The starting design was a 69-residue minibinder that laid two helices against its target, chloramphenicol acetyltransferase from Rhodobacterales. All structures and binding outcomes described here came from prediction rather than measurement.

Target sequence: MERSSVAVGRFTYGHDRMTVRQWKESANLRIGDFCSVAKGLTVFLGGGHRTDWITTFPFGHIFAEELGGTGIVGHPTTRGGVTIGSDVWIASNVTIFSGVATGDGAVIGGNATVTRDVGPFEGWAGNPARKIRDRF

Starting binder sequence: MSRRELKRRAERAFRRFSRALGRFLELFHEIAARGGGSPEAEELLDRLEARAMRRKRRWIRALLAVEAN

Folding the sequences together gives this model.
């Protein structure tokens, strides 16, 4: 099993308390600059899925796509990695599943379970998380 | 101003930002848990967000001042 990598930008804080859990193959976690990360963040990495695929994890598969990893599609893909942009505010006890991209300036409410991409400057909450407002 | 004083200013600015952010996030969570907020709650949320942003800008400016010295 290859090791996952974690990259965190400048002036981001609180990420030192996060839990990163790797599932299957290695994947990358990237967090941008100026993020505020509260306690209890859990990030799942691995599983090899883009945002247009269904991510699978401990409760069984909705879909599994072993063939989706071919280079023939020609698209750059994030295979189970997680990307968090810059200026993101993450409240306490958030869970982010593999393959999710969170855009710049997003806000994630406490106890949220994020299974889908979050757009830039959007506020998301709930379990599963859904957009509840725009910032600004 | 000495580097030590600049660092102390940045620490104070961080604490003010952190407190403002906490108030915003708490209300954001409460509104989400109810499935929405009244117009008054939404307006308060906007004000708390703006305050947190002002405090964040001050903190970042203070951090950059430390790095420049």
């Amino acid at each position: 099993m290859e090791r996952s990598s974690v990259a965190v930008g400048r002036f981001t804080y609180g990420h030192d308390r996060m839990t990163v859990r790797q599932w299957k193959e290695s994947a990358n976690l990237r967090i941008g600059d100026f993020c505020s990360v509260a306690k209890g963040l859990t990030v799942f990495l691995g599983g090899g899925h883009r945002t247009d695929w269904i991510t699978t994890f401990p409760f069984g598969h909705i879909f599994a796509e072993e063939l989706g990893g071919t280079g023939i599609v020609g698209h750059p893909t994030t295979r189970g990695g997680v990307t968090i942009g810059s200026d993101v505010w993450i409240a306490s006890n958030v869970t982010i599943f593999s393959g999710v991209a969170t855009g710049d300036g997003a806000v994630i409410g406490g106890n949220a379970t994020v299974t889908r991409d979050v757009g830039p400057f959007e506020g998301w909450a709930g379990n599963p998380a859904r957009k509840i407002r725009d910032r600004f | 101003m000495s580097r030590r004083e600049l660092k102390r200013r940045a620490e104070r600015a961080f604490r003010r930002f952190s407190r403002a952010l906490g108030r915003f996030l708490e209300l954001f969570h409460e509104i989400a848990a109810r499935g929405g907020g009244s117009p008054e709650a939404e307006e308060l949320l906007d004000r708390l967000e703006a305050r947190a942003m002002r405090r964040k800008r001050r903190w970042i400016r203070a951090l950059l001042a430390v790095e420049a010295n």

The binder's first helix brought hydrophobic side chains to a site formed mostly by target loops: Phe14 and Phe17 lay against Tyr13, Leu21 and Phe24 against Trp89, Leu25 against Ala91, and Phe28 on a patch running from Val107 to a group of strands. Its second helix added further packing and formed salt bridges to the target's Arg10, Asp87, Arg133 and Arg135. Each trial altered the best design so far, called the parent, and was compared with it. All changes were in the binder.

Trial 1 combined Phe14Pro and Glu42Ile. Phe14 had rested on the target's Tyr13, and Glu42 had formed a salt bridge with its Arg133. The pair was computed to bind much more weakly and was dropped. No reliable binding mode emerged. Proline tends to disrupt a helix and isoleucine cannot pair with a charge, so either could have been responsible.

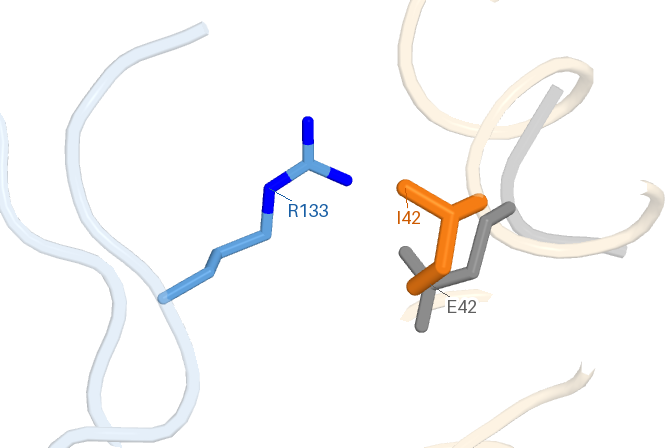
Glu42Ile beside the target's Arg133, with the old side chain in gray, the new one in orange and target residues in blue. These views use one predicted model apiece and draw its polar contacts as dashes; a bond that most other predictions lack is treated as absent in the text.

Trial 2 paired Phe17Tyr with Leu63Phe, at positions that had contacted the target's Tyr13 and Phe11, respectively. The variant showed a loss in predicted affinity, and the parent was retained. Its placement on the target was uncertain. Both changes added bulk at the interface, but this trial could not show whether one or both fitted poorly.

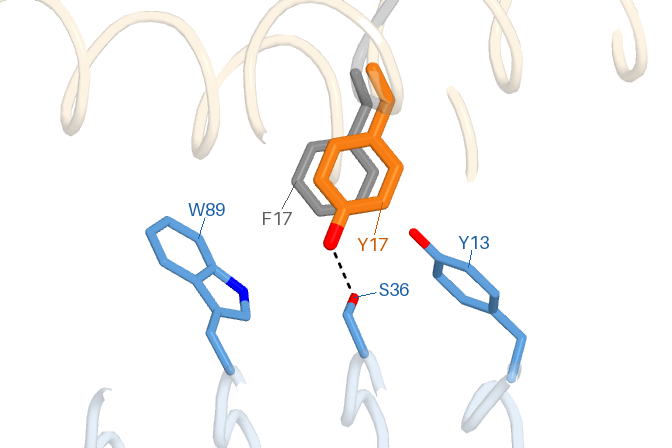
Phe17Tyr with the target's Tyr13, Ser36 and Trp89.

Trial 3 introduced Phe14Lys and Glu49Asp. Phe14 had touched the target's Tyr13, while Glu49 had lain against Arg135 and Phe136 and formed a salt bridge with the arginine. Modelling suggested much better binding, and this variant became the parent. Lys14 still packed against Tyr13, as lysine's long aliphatic stem allows. Asp49 kept the salt bridge but gave up the packing. Elsewhere, the binder's Phe17 reached Trp89 and its Leu64 left Phe11. The shorter acid may have let the helices settle differently, or lysine may have suited position 14 better; neither change was tested alone.

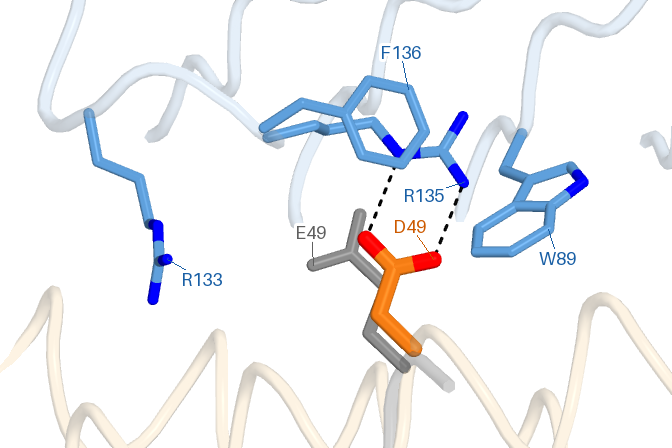
Glu49Asp among the target's Trp89, Arg133, Arg135 and Phe136.

Trial 4 made three changes, Phe24Met, Glu42Phe and Leu63Ile. On the target, Phe24 had contacted Trp89 and Val107, Glu42 had paired with Arg133, and Leu63 had touched Phe11. Together the changes likely disfavored complex formation strongly, and they were discarded. Met24 and Ile63 kept the same partners, whereas Phe42 lay against Ile132 with no salt bridge. The binder's Phe17 lost Tyr13, although Phe28 gained Ala125, Asp49 gained Arg133 and Lys56 gained Trp89. These new contacts apparently did not make up for what was lost, perhaps the ring at position 24 or the charge at 42.

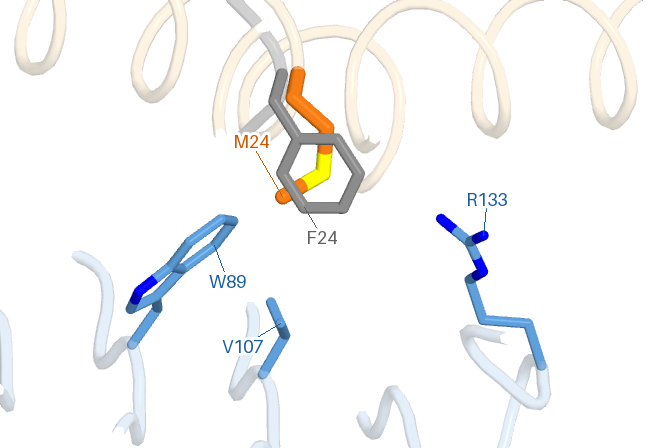
Phe24Met with the target's Trp89, Val107 and Arg133.

Trial 5 tested Phe24Ile alone, replacing the ring that sat against the target's Trp89 and Val107. Computed binding was far weaker, so the parent stood. The variant could not be placed with confidence. Because isoleucine is also hydrophobic, the position probably needed the reach and flat face of phenylalanine, which a shorter, β-branched side chain cannot supply.

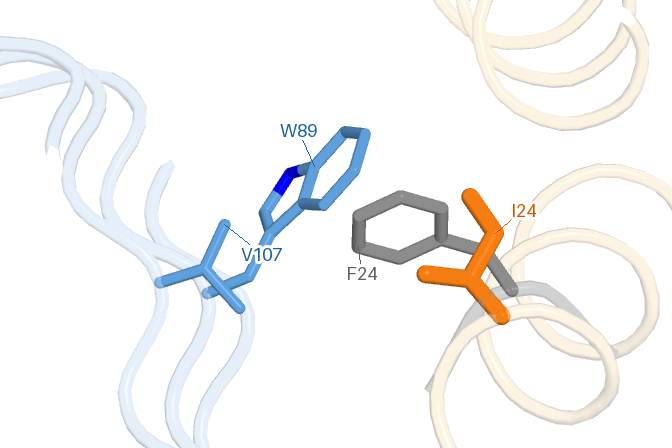
Phe24Ile near the target's Trp89 and Val107, with the variant superimposed on the parent's pose.

Trial 6 made the single change Leu25Ala, where leucine had packed against the target's Ala91. It brought a large loss in predicted affinity and was rejected. The model gave no dependable arrangement of the complex. Alanine suits a helix well, so missing packing was the likelier cause: facing a target residue as small as Ala91, the binder presumably had to fill the space itself.

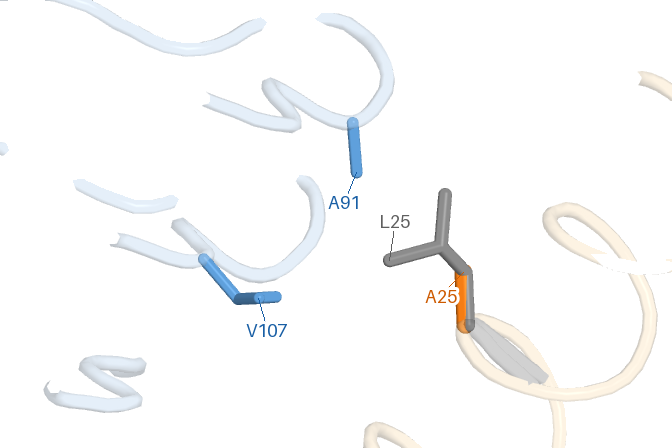
Leu25Ala near the target's Ala91 and Val107, with the variant overlaid on the parent's pose.

Trial 7 combined Lys14Leu, Asp49Glu and Arg58Glu. Lys14 had touched the target's Tyr13, Asp49 had paired with Arg135, and Arg58 had no persistent partner on the target. The calculation suggested much poorer binding, and none of the changes was kept. Leu14 remained on Tyr13, Glu49 held the salt bridge and regained packing against Arg135 and Phe136, and Glu58 stayed clear of the interface. The binder's Trp59 also reached Phe11. The contacts did not explain the decline, although the variant had given up both residues introduced in trial 3.

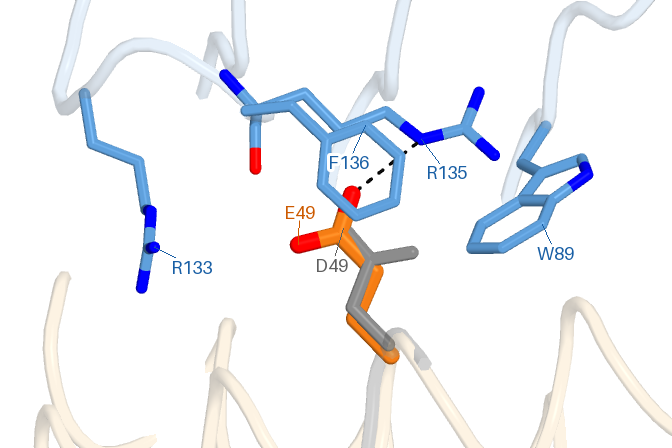
Asp49Glu in trial 7, with the target's Trp89, Arg133, Arg135 and Phe136.

Trial 8 comprised Lys14Phe, Asp49Glu and Leu63Ala, whose original residues had contacted the target's Tyr13, Arg135 and Phe11, respectively. This set was predicted to disfavor complex formation heavily, leaving the parent in place. All three positions kept those partners. The binder's Trp59 and Leu64 gained Phe11, while Phe17 lost Trp89. The variant amounted to the starting design plus Leu63Ala, so the result supported the value of Lys14, Asp49 or both, though the smaller residue at 63 may have contributed.

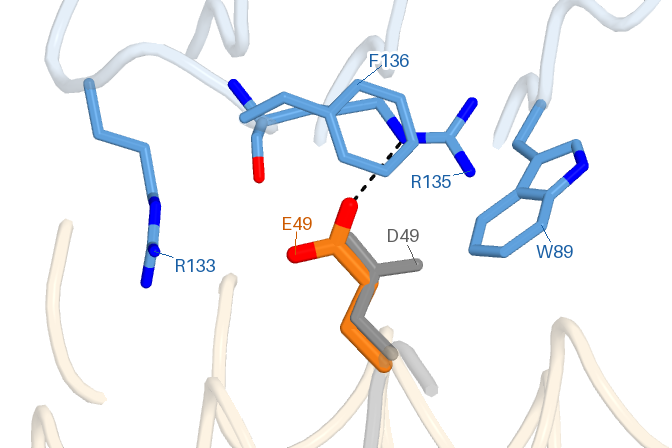
Asp49Glu in trial 8, beside the target's Trp89, Arg133, Arg135 and Phe136.

Trial 9 examined Ala32Asn, at a position that had only grazed the target's Ala125 and Ile132. Binding was computed to be weaker, and alanine was retained. Asn32 made fuller contact with both residues, but this set a polar amide against nonpolar side chains. The cost of shedding its water, along with asparagine's low helix propensity, may have outweighed the added packing.

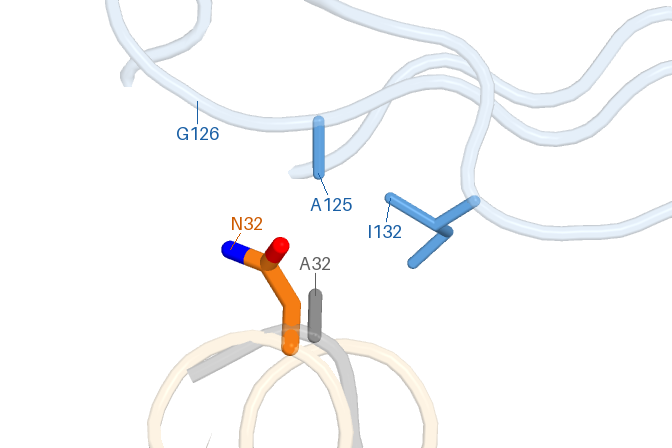
Ala32Asn with the target's Ala125, Gly126 and Ile132.

Trial 10 brought together Phe17Ser, Met53Ala and Glu67Thr. On the target, Phe17 had contacted Tyr13 and Trp89, Met53 had touched Trp89, and Glu67 had paired with Arg10 while lying against Phe11. Predicted affinity fell sharply, and the variant was set aside. No well-defined complex was obtained. The changes stripped packing from Trp89 and removed an acid at once, so the damage could not be assigned to any one of them.

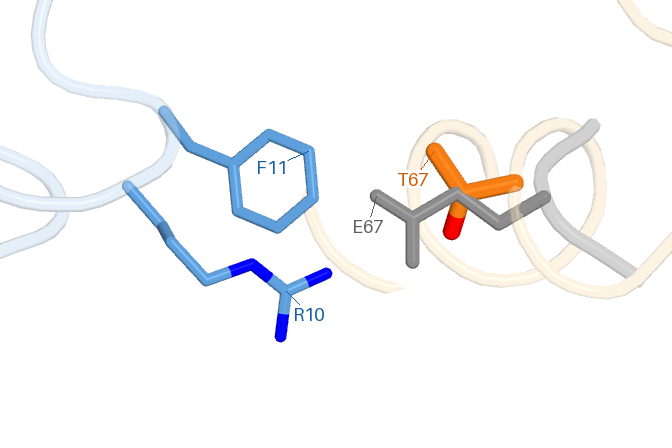
Glu67Thr near the target's Arg10 and Phe11.

Trial 11 paired Phe28Gln with Leu63Tyr. Phe28 had nestled among the target's Val107, Gly109, Gly123, Trp124, Ile132 and Arg133, and Leu63 had touched Phe11. The prediction pointed to much poorer binding, so the parent was unchanged. The binder's position was left unresolved. Glycines leave room for a ring to approach the backbone, and a flexible, polar glutamine probably filled that space badly. Tyr63 may also have been too bulky, echoing the aromatic residue tried there in trial 2.

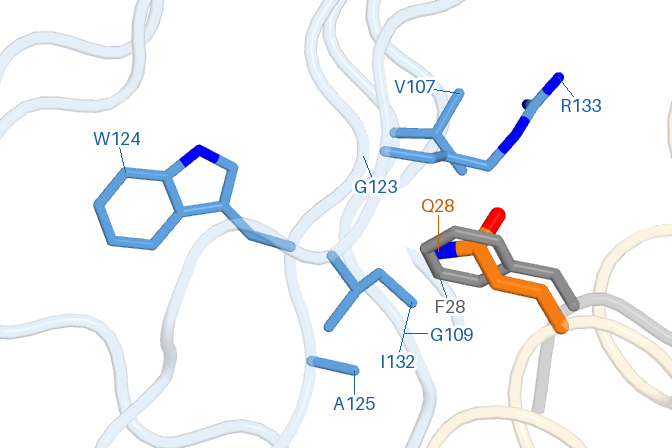
Phe28Gln with the target's Val107, Gly109, Gly123, Trp124, Ala125, Ile132 and Arg133.

Trial 12 combined Phe24Glu, Phe28Tyr and Asp49Leu. Phe24 had packed against the target's Trp89 and Val107, Phe28 had occupied the neighboring glycine-lined patch, and Asp49 had paired with Arg135. The combination likely weighed heavily against complex formation and was not carried forward. It yielded no trustworthy pose. Putting a charge on a hydrophobic surface, adding a hydroxyl in close quarters and removing a salt bridge were all plausible causes.

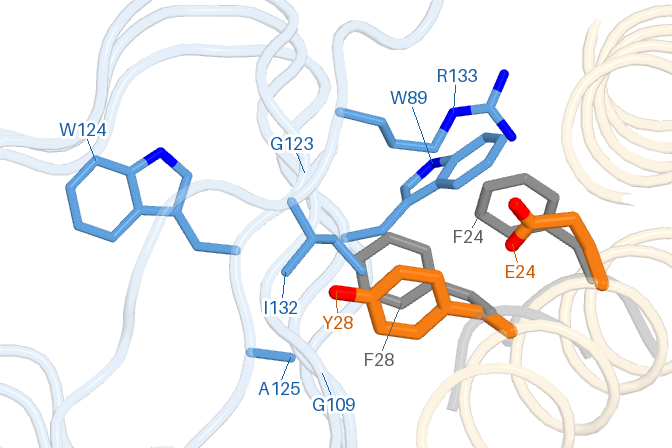
Phe28Tyr and Phe24Glu with the target's Trp89, Gly109, Trp124, Ile132 and Arg133, the variant being superimposed on the parent's pose.

Trial 13 tested Phe17Tyr alone, where the parent's ring touched the target's Tyr13 and Trp89. Computed binding was tighter, and the variant became the new parent. Tyr17 stayed against Tyr13 and formed hydrogen bonds with Ser36 and Trp89. The binder's Asp49 also gained packing on Trp89, and Ile60 and Leu64 on Phe11. The hydroxyl probably helped because it found polar partners while the ring stayed in place. This cast suspicion on Leu63Phe in trial 2, although that trial had a different parent.

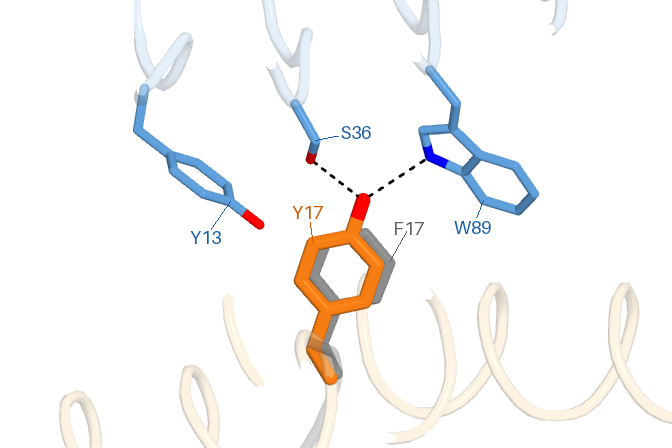
Phe17Tyr among the target's Tyr13, Ser36 and Trp89.

Trial 14 introduced His29Thr, where histidine had only brushed the target's Gly110 and Asn111. Predicted affinity was essentially unchanged, and the parent was kept. Thr29 packed against Gly110 and formed a hydrogen bond with its backbone, while the binder's Glu67 lost contact with Phe11. The gain and loss may have cancelled, or the new bond may have done little more than replace one to water.

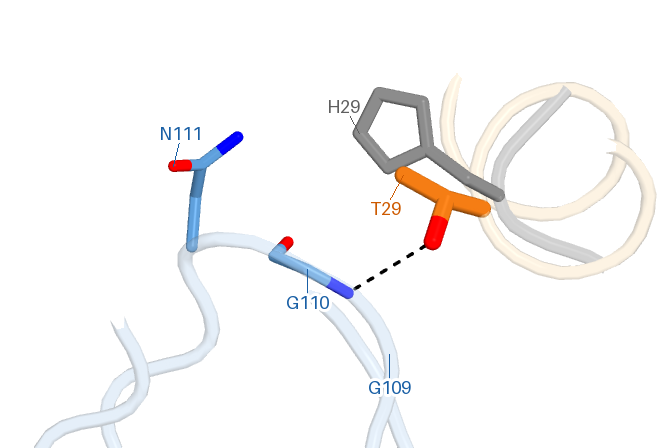
His29Thr beside the target's Gly109, Gly110 and Asn111.

Trial 15 tested Met53Asp, replacing a side chain that lay against the target's Trp89. Modelling suggested poorer binding, and methionine was retained. Asp53 made only glancing contact with Trp89 and Arg135. The short acid apparently surrendered hydrophobic packing on the indole without gaining a salt bridge in return.

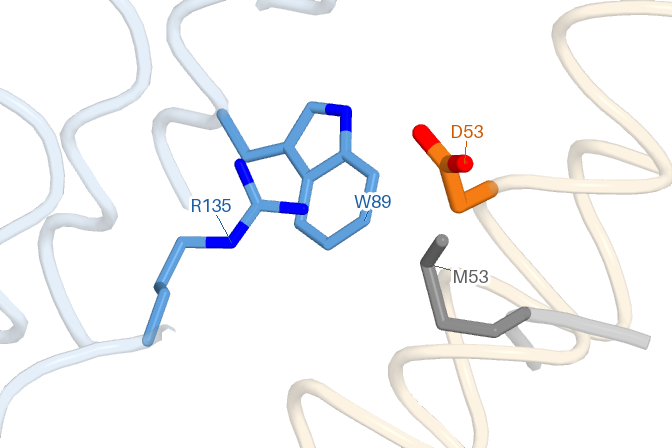
Met53Asp with the target's Trp89 and Arg135.

Trial 16 combined Arg23Glu, His29Thr and Leu64Arg. Arg23 had made no lasting target contact, His29 had skimmed Gly110 and Asn111, and Leu64 had touched Phe11. The changes likely favored complex formation, and all three were adopted. Thr29 again packed on Gly110 and bonded to its backbone, while neither Glu23 nor Arg64 engaged the target steadily. The binder's Trp59 gained Phe11 and Phe34, and Leu63 gained Phe34. Meanwhile, Ile60 left Phe11, Tyr17 lost its hydrogen bond to Ser36, and Lys56 lost one to the Phe34 backbone. Since His29Thr alone had been neutral, the benefit probably involved one or both of the other changes, perhaps through repacking of the second helix, but the contacts did not settle this.

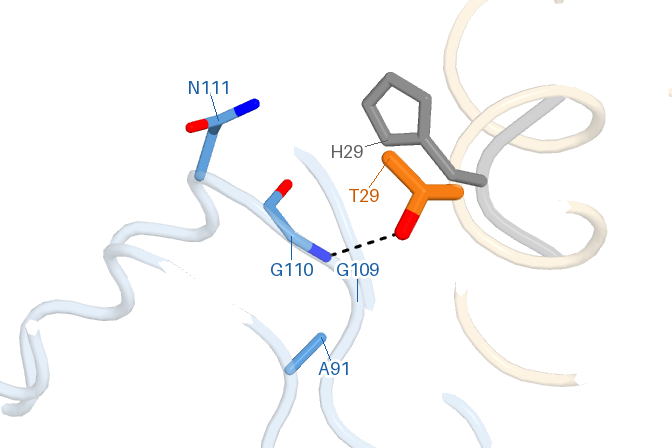
His29Thr with the target's Ala91, Gly109, Gly110 and Asn111.

The trial 16 variant was the best design overall. It carried Phe14Lys, Phe17Tyr, Arg23Glu, His29Thr, Glu49Asp and Leu64Arg, had a confidently modelled interface, and was predicted to bind far better than the starting design.

Final binder sequence: MSRRELKRRAERAKRRYSRALGEFLELFTEIAARGGGSPEAEELLDRLDARAMRRKRRWIRALRAVEAN

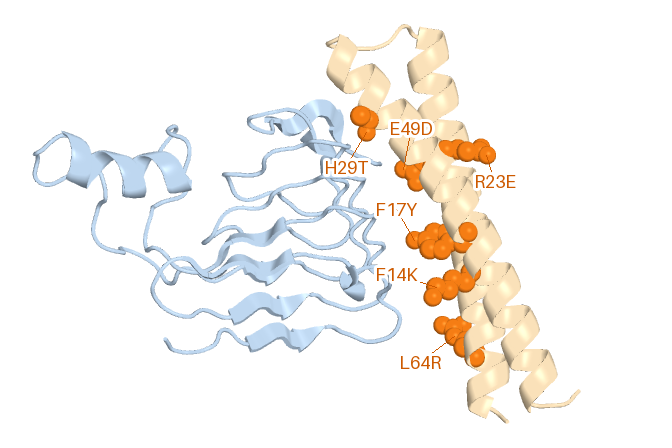
The whole final complex, with the target in pale blue, the binder in pale orange and side chains that differ from the start as orange spheres.

Overall, the predictions favored a hydrophobic center on the binder: Phe24 against the target's Trp89 and Val107, Leu25 against Ala91, and Met53 against Trp89, each supported by a single-change trial. Phe28 on the glycine-lined patch also appeared important, though it was only changed in combination. Position 17 was best served by tyrosine, which could pack on the target's Tyr13 and hydrogen-bond to Trp89. Around this center, the preferred designs had Lys14 and Asp49, whose merits were never separated, and kept acids at 42, 46 and 67 opposite the target's arginines, Lys56 opposite Asp87, and Leu63 against Phe11. The predictions argued against smaller or charged replacements in the center, against asparagine at 32 and, less firmly, against aromatic residues at 63. Extra contacts alone did not reliably improve predicted binding; side chains had to match the shape and polarity of the surface they faced.